The surface our binder covers is a helix and its neighboring loops on a bacterial polymerase nucleotidyl transferase domain-containing protein. Tyrosines and a leucine sit at one end, glycines flatten the middle, and glutamates lie beyond.

The target's sequence: MKYIPIITKILKDYGVKEAAVFGSVARGEAKVGSDLDLLVTIPVGMGYLQYGGMKIELEEKLGVKVDLTEKNHIKPLLRSYIMQDLVHLSL

The starting design, a 65-residue minibinder: MRRMSRRERALEAALEILEEFLENGDLFEHVSGPEEEVRRMIRQFRPPRLRRRLRRALRRIRRLQ

Predicted complex (target, then binder):
Amino acid sequence: MKYIPIITKILKDYGVKEAAVFGSVARGEAKVGSDLDLLVTIPVGMGYLQYGGMKIELEEKLGVKVDLTEKNHIKPLLRSYIMQDLVHLSL
Amino acid sequence: MRRMSRRERALEAALEILEEFLENGDLFEHVSGPEEEVRRMIRQFRPPRLRRRLRRALRRIRRLQ
């Protein structure tokens, strides 16, 4: 739960306006070392290097692996899984 | 091989993300020059393995355009 202020600050600094946590962290099932799964909407003008840099900064500040999923590029098989458990962030 | 810097890790993450998008036939719709971005990435980083992957991605981007 203490991740949210850190996540929010970094995402705001990169210009992300819409994001949510999903997966085990969102369900309250995370264990020590669990990945953090984030659904994000990529802001206008962000390129691949900025997106990769955002992932790395999140991982460094949080001390866990971060998996970023872009809202408009969700694999079809995963869509219902991701959408079931969203915990939206206040950005 | 030496431990990668933060910038090198960001490049590798970006490349993995790009490769995943390309497997699905997708690109970021908001990026108005994905070819130029990849060329810039190639100029920034010299590890042969990363350069080879970036050039492969560049060829795939060209086919989508």

Every structure and outcome here is computed, not measured.

The binder's first helix runs along the target from Glu60 to Tyr48, a loop passes target His73, and binder Glu37, on the second helix, hydrogen-bonds to the backbone of target Tyr48 and Leu49. Each variant edits the best binder so far, the incumbent.

The variant with glutamate in place of Ala14, tryptophan in place of Phe21 and leucine in place of Glu37 is predicted to bind far less tightly than the start. No reliable bound arrangement emerges. Ala14 lies against target Tyr48 and Leu49, so burying a charge may hurt, as may losing Glu37's hydrogen bonds.

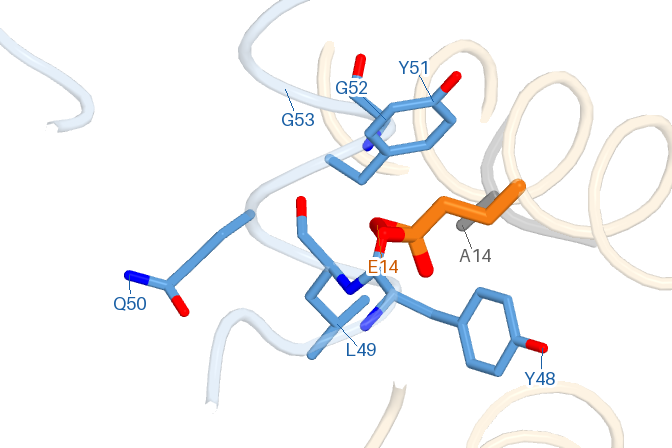
Glutamate (orange, new) in place of Ala14 (gray, old), with target residues including Tyr48 and Leu49 in blue. Here and below, any dashes link polar atoms that lie close in one sampled model; the text follows the consensus of the predictions, so the two can differ.

If we put leucine in place of Phe28, predicted binding is better. This loop position gives up target Ile42, Gly47 and Tyr51 but keeps its packing and backbone hydrogen bond with Tyr48. Binder Ile17 and Phe21 now reach that tyrosine, and Asp26 hydrogen-bonds to target His73. Perhaps the smaller side chain lets its neighbors settle. The edit carries forward.

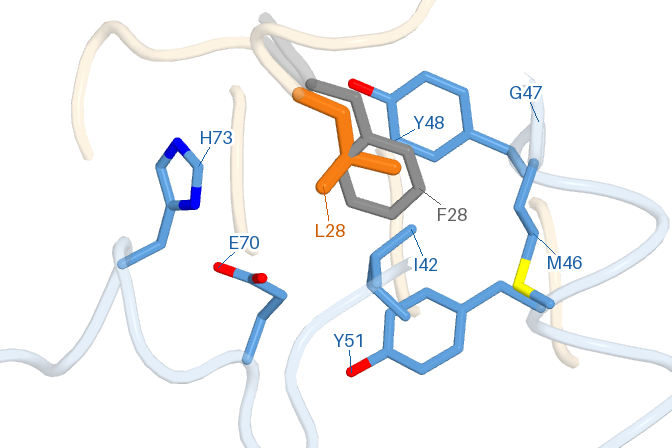
Leucine in place of Phe28, near target Ile42, Tyr48 and Tyr51.

The computed outcome of valine in place of Ala10, phenylalanine in place of Glu12 and glutamate in place of Asp26 is an improvement. Where alanine only grazes the target helix, valine rests on its Gly53 and Ile56, plausibly filling space that glycine leaves open. Position 12 makes no lasting contact, and 26 still touches target His73 but loses its hydrogen bond. Binder Phe21 gains target Tyr51, and binder Val31 a backbone hydrogen bond with target Gly45. We keep all three edits, unable to apportion credit.

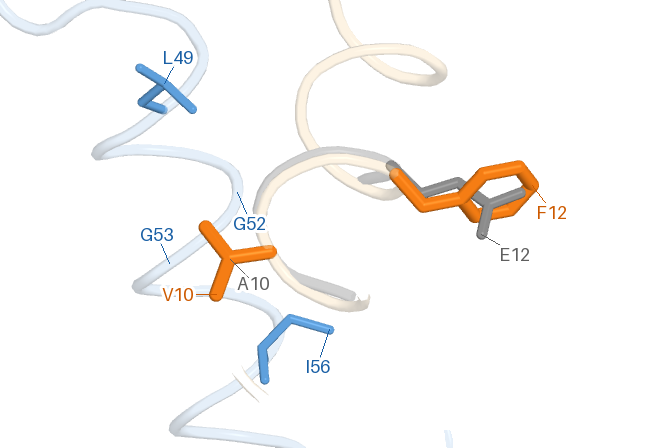
Valine in place of Ala10 and phenylalanine in place of Glu12, with target Gly53 and Ile56.

Here is the binder carrying alanine in place of Leu18, which falls far short of the incumbent in predicted binding. Alanine still touches target Tyr48, but the binder loop loses its contacts with target Gly45 and Gly47. Leucine's bulk may brace both tyrosine and loop.

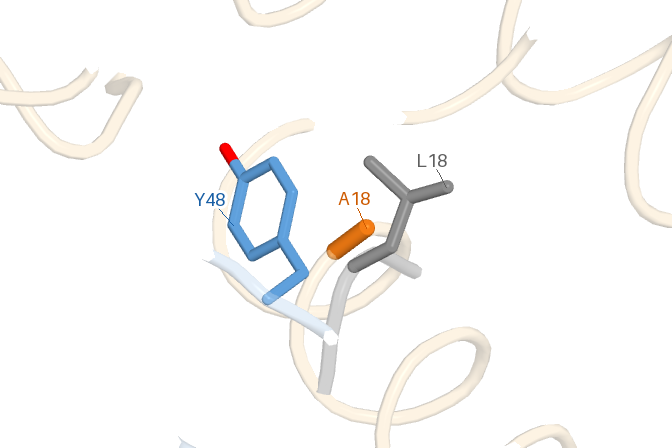
Alanine in place of Leu18, beside target Tyr48.

Carrying histidine in place of Val10, threonine in place of Leu18 and glutamate in place of Phe21, the modelled complex appears far less stable. The binder cannot be placed with confidence. Three hydrophobic side chains covering target residues such as Ile56, Tyr48 and Tyr51 turn polar together, probably making this face costly to bury.

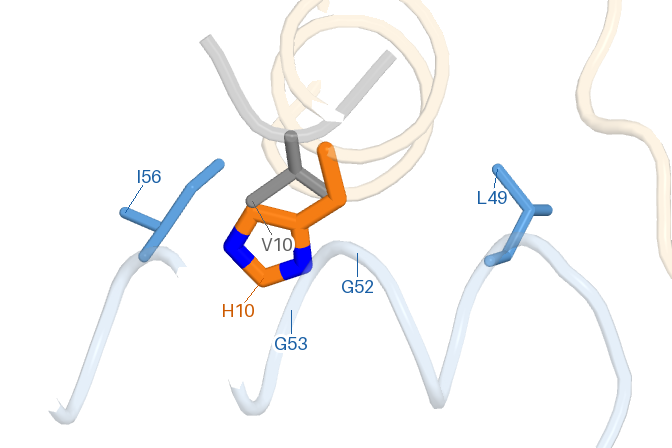
Histidine in place of Val10, near target Gly53 and Ile56.

Alanine in place of Leu18, phenylalanine in place of Leu27 and leucine in place of Glu37 together count as a large reduction in predicted affinity. Position 27 stays peripheral, while leucine at 37 cannot hydrogen-bond to the target backbone. The alanine is already costly alone, so the others' share is unclear.

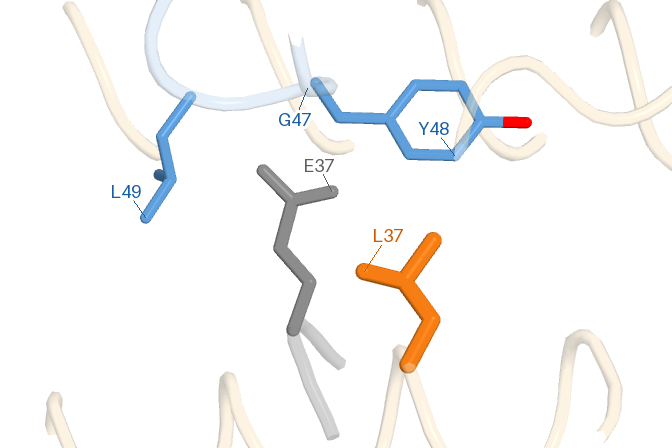
Leucine in place of Glu37, near target Gly47, Tyr48 and Leu49.

Taken alone, glutamate in place of Arg6 is expected to leave binding about as tight as the incumbent's. A salt bridge with target Glu60 becomes a meeting of like charges, while distant contacts rearrange. That bridge seems dispensable, perhaps because binder Arg9 also pairs with the same glutamate. The incumbent stays.

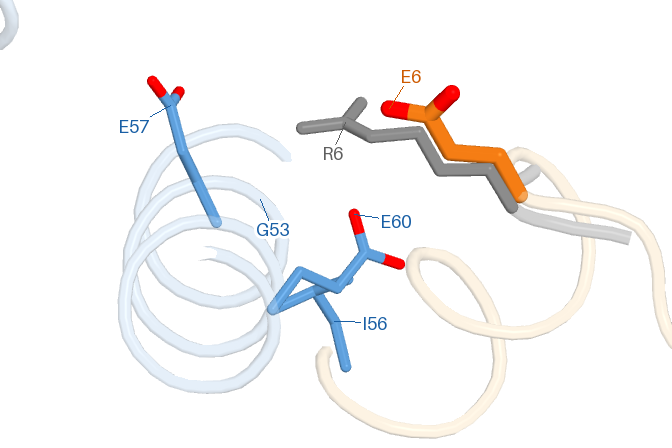
Glutamate in place of Arg6, near target Glu57 and Glu60.

If we put leucine in place of Arg9, asparagine in place of Glu26 and leucine in place of Met41, predicted binding is far poorer. They still touch target Ile56, His73 and Leu49 respectively, but Arg9's bridge to target Glu60 disappears, as does the backbone bond to target Gly45. Arg9 may matter more than Arg6, though it isn't tested alone.

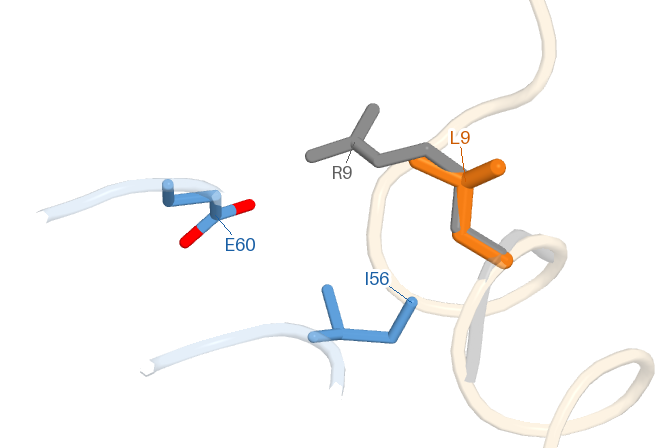
Leucine in place of Arg9, near target Ile56 and Glu60.

The computed outcome of proline in place of Val31 and aspartate in place of Glu37 is a loss. Proline, which has no amide hydrogen, drops the backbone bond with target Gly45. Aspartate, one carbon shorter, bonds to the backbone of target Tyr48 but no longer Leu49. Either could be responsible.

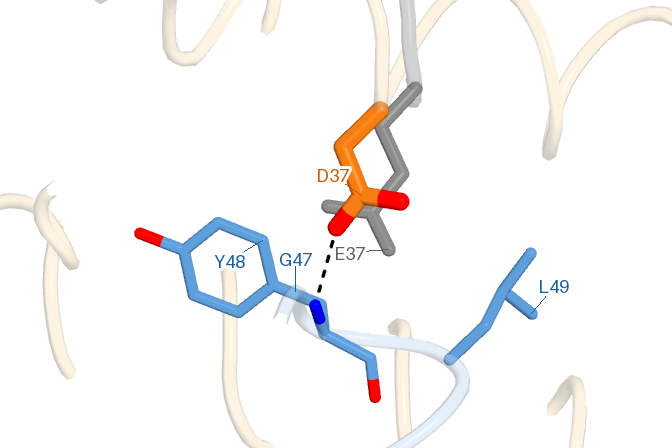
Aspartate in place of Glu37, near target Tyr48 and Leu49.

Here is the binder carrying threonine in place of Ser5 and alanine in place of Leu11, which outperforms the incumbent in predicted binding. Their own contacts don't explain it: position 5 has no steady partner, and 11 only brushes target Leu49 either way. Elsewhere, binder Phe21 gains target Glu70 and binder Phe45 gains target Leu49, while Val31's backbone bond and Glu37's packing against that leucine lapse. Both edits carry forward.

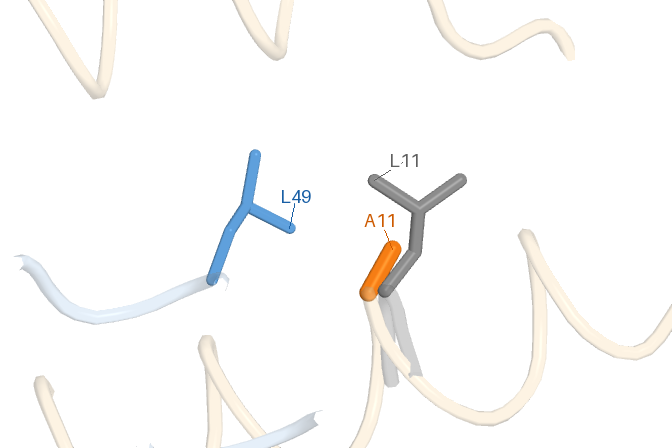
Alanine in place of Leu11, beside target Leu49.

Carrying isoleucine in place of Val10, tryptophan in place of Ala14 and tyrosine in place of Leu18, the modelled complex appears much less stable, with no dependable docking. All three enlarge the helix face that meets the target. Crowding is plausible, particularly where Ala14 tucks against target Tyr48 and Leu49.

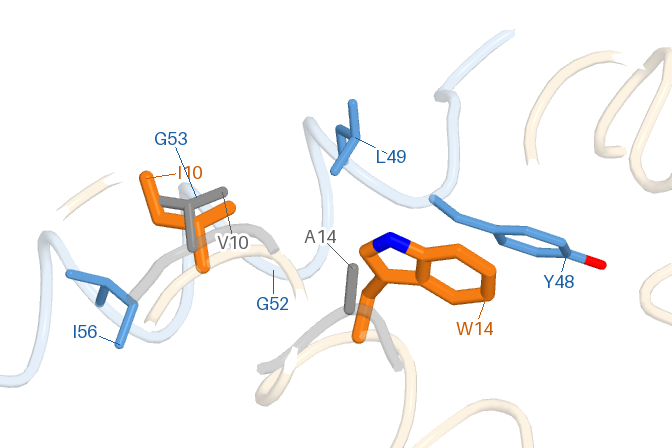
Isoleucine in place of Val10 and tryptophan in place of Ala14, near target Tyr48, Leu49 and Ile56.

Tryptophan in place of Leu28 is classed by the prediction as affinity-reducing. The ring reaches target Ile42 and Tyr51, and a hydrogen bond forms to the target's Met46 backbone, but the one to Tyr48 goes. Binder Ile17 loses target Tyr48, and binder Phe21 loses target Tyr51. Tryptophan apparently gains at its neighbors' expense.

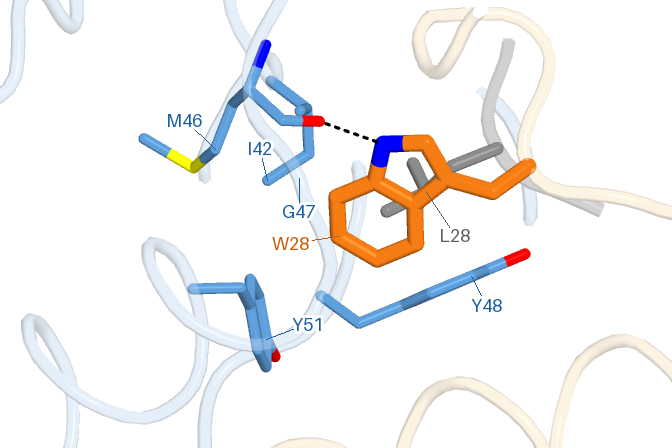
Tryptophan in place of Leu28, near target Ile42, Met46 and Tyr48.

The variant with valine in place of Ala11 and isoleucine in place of Leu28 is predicted to bind far less tightly. Valine still only skims target Leu49, and isoleucine keeps its hold on target Tyr48 while adding Ile42. Yet binder Phe21 and Phe45 lose target Tyr51 and Leu49 respectively. Branching near the backbone, at either position, may disturb the fit.

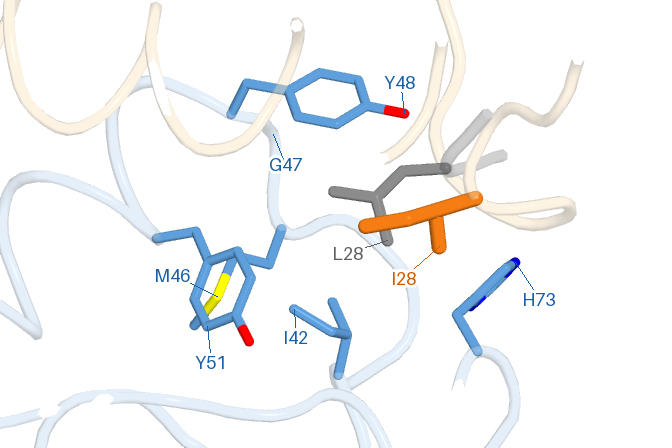
Isoleucine in place of Leu28, near target Ile42 and Tyr48.

If we put histidine in place of Val10 and tryptophan in place of Glu37, binding is expected to be much poorer. Histidine retains target Gly53 and Ile56. Tryptophan forfeits both backbone hydrogen bonds and hardly reaches target Leu49, which also loses binder Met41 and Phe45. The contacts point toward position 37 without isolating it.

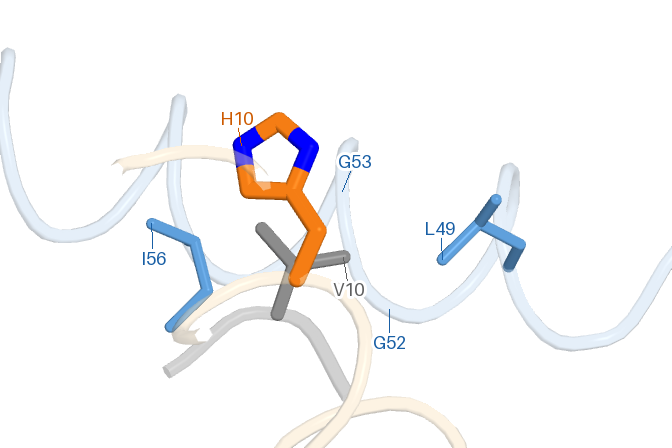
Histidine in place of Val10, with target Gly52, Gly53 and Ile56.

The computed outcome of histidine in place of Arg9, phenylalanine in place of Ile17 and isoleucine in place of Leu28 is a large loss. Position 9 loses its salt bridge to target Glu60, and 28 its hydrogen bond to target Tyr48. Both 17 and 28 now touch target Ile42, while binder Phe21 leaves target Tyr51. The extra packing seems poor compensation.

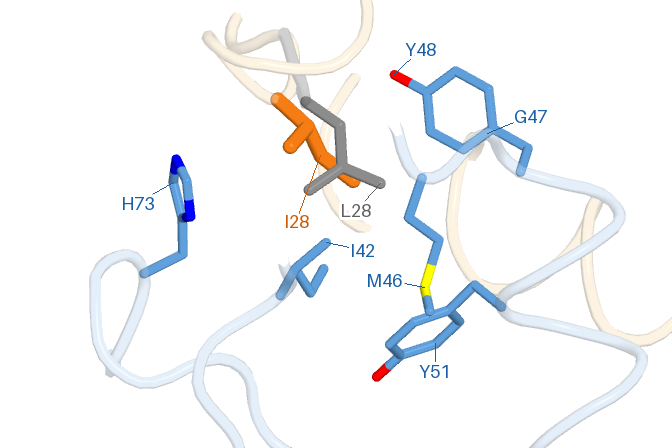
Isoleucine in place of Leu28, with target Ile42, Tyr48 and Tyr51.

Here is the binder carrying isoleucine in place of Arg6 and aspartate in place of Leu18, which greatly underperforms the incumbent in predicted binding. It finds no convincing position on the target. Since Arg6's bridge seemed expendable earlier, the likelier cause is a charge where leucine covered target Tyr48.

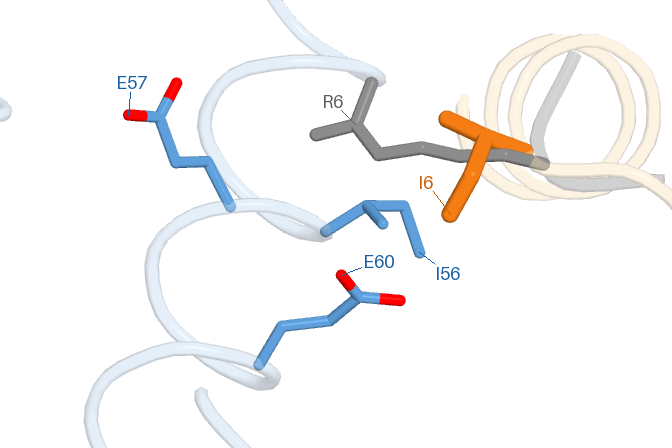
Isoleucine in place of Arg6, near target Glu57 and Glu60.

Carrying phenylalanine in place of Leu28, the modelled complex appears less stable. The original residue keeps the hydrogen bond to target Tyr48 and recovers Ile42 and Tyr51, but binder Phe21 loses that second tyrosine. The two phenylalanines may compete for it.

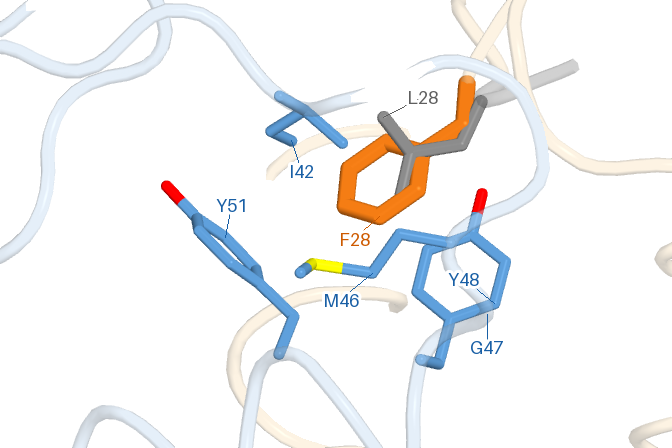
Phenylalanine in place of Leu28, near target Ile42, Tyr48 and Tyr51.

Proline in place of Ala14 is classed by the prediction as strongly affinity-reducing. Where alanine nestles against target Tyr48 and Leu49, no trustworthy interface remains. Proline cannot donate a helical hydrogen bond and probably distorts the binder's first helix.

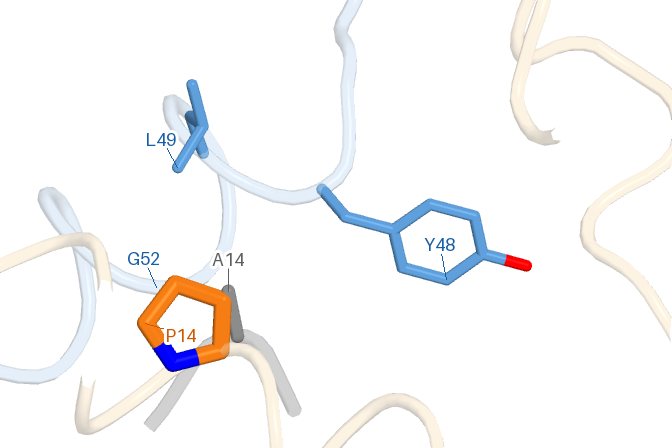
Proline in place of Ala14, near target Tyr48, Leu49 and Gly52.

The best design overall, predicted to bind far better than the start and with a confidently modelled interface, carries Thr5, Val10, Ala11, Phe12, Glu26 and Leu28.

Its sequence: MRRMTRRERVAFAALEILEEFLENGELLEHVSGPEEEVRRMIRQFRPPRLRRRLRRALRRIRRLQ

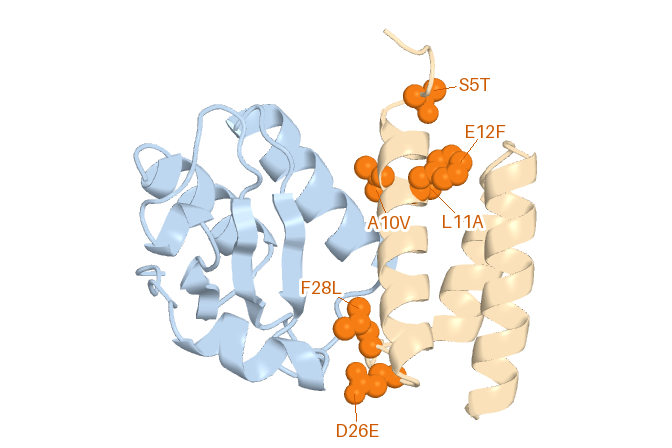
The final complex, target pale blue and binder pale orange, with side chains that differ from the start as orange spheres.

So what does this target want? The predictions favor a hydrophobic collar around target Tyr48, made of binder Ile17, Leu18, Phe21 and Leu28, with leucine preferred at 28 over the aromatics tried. Along the target helix, they favor small binder side chains: valine at 10 and alanine at 13 and 14. They favor keeping binder Glu37 to reach the target backbone, binder Met41 and Phe45 against target Leu49, and probably Arg9 opposite target Glu60, while position 6 tolerates charge reversal. They argue against shrinking Leu18 or putting proline at 14 and, less directly, against charge or extra bulk at 14 and 18, isoleucine at 28, and replacing Glu37.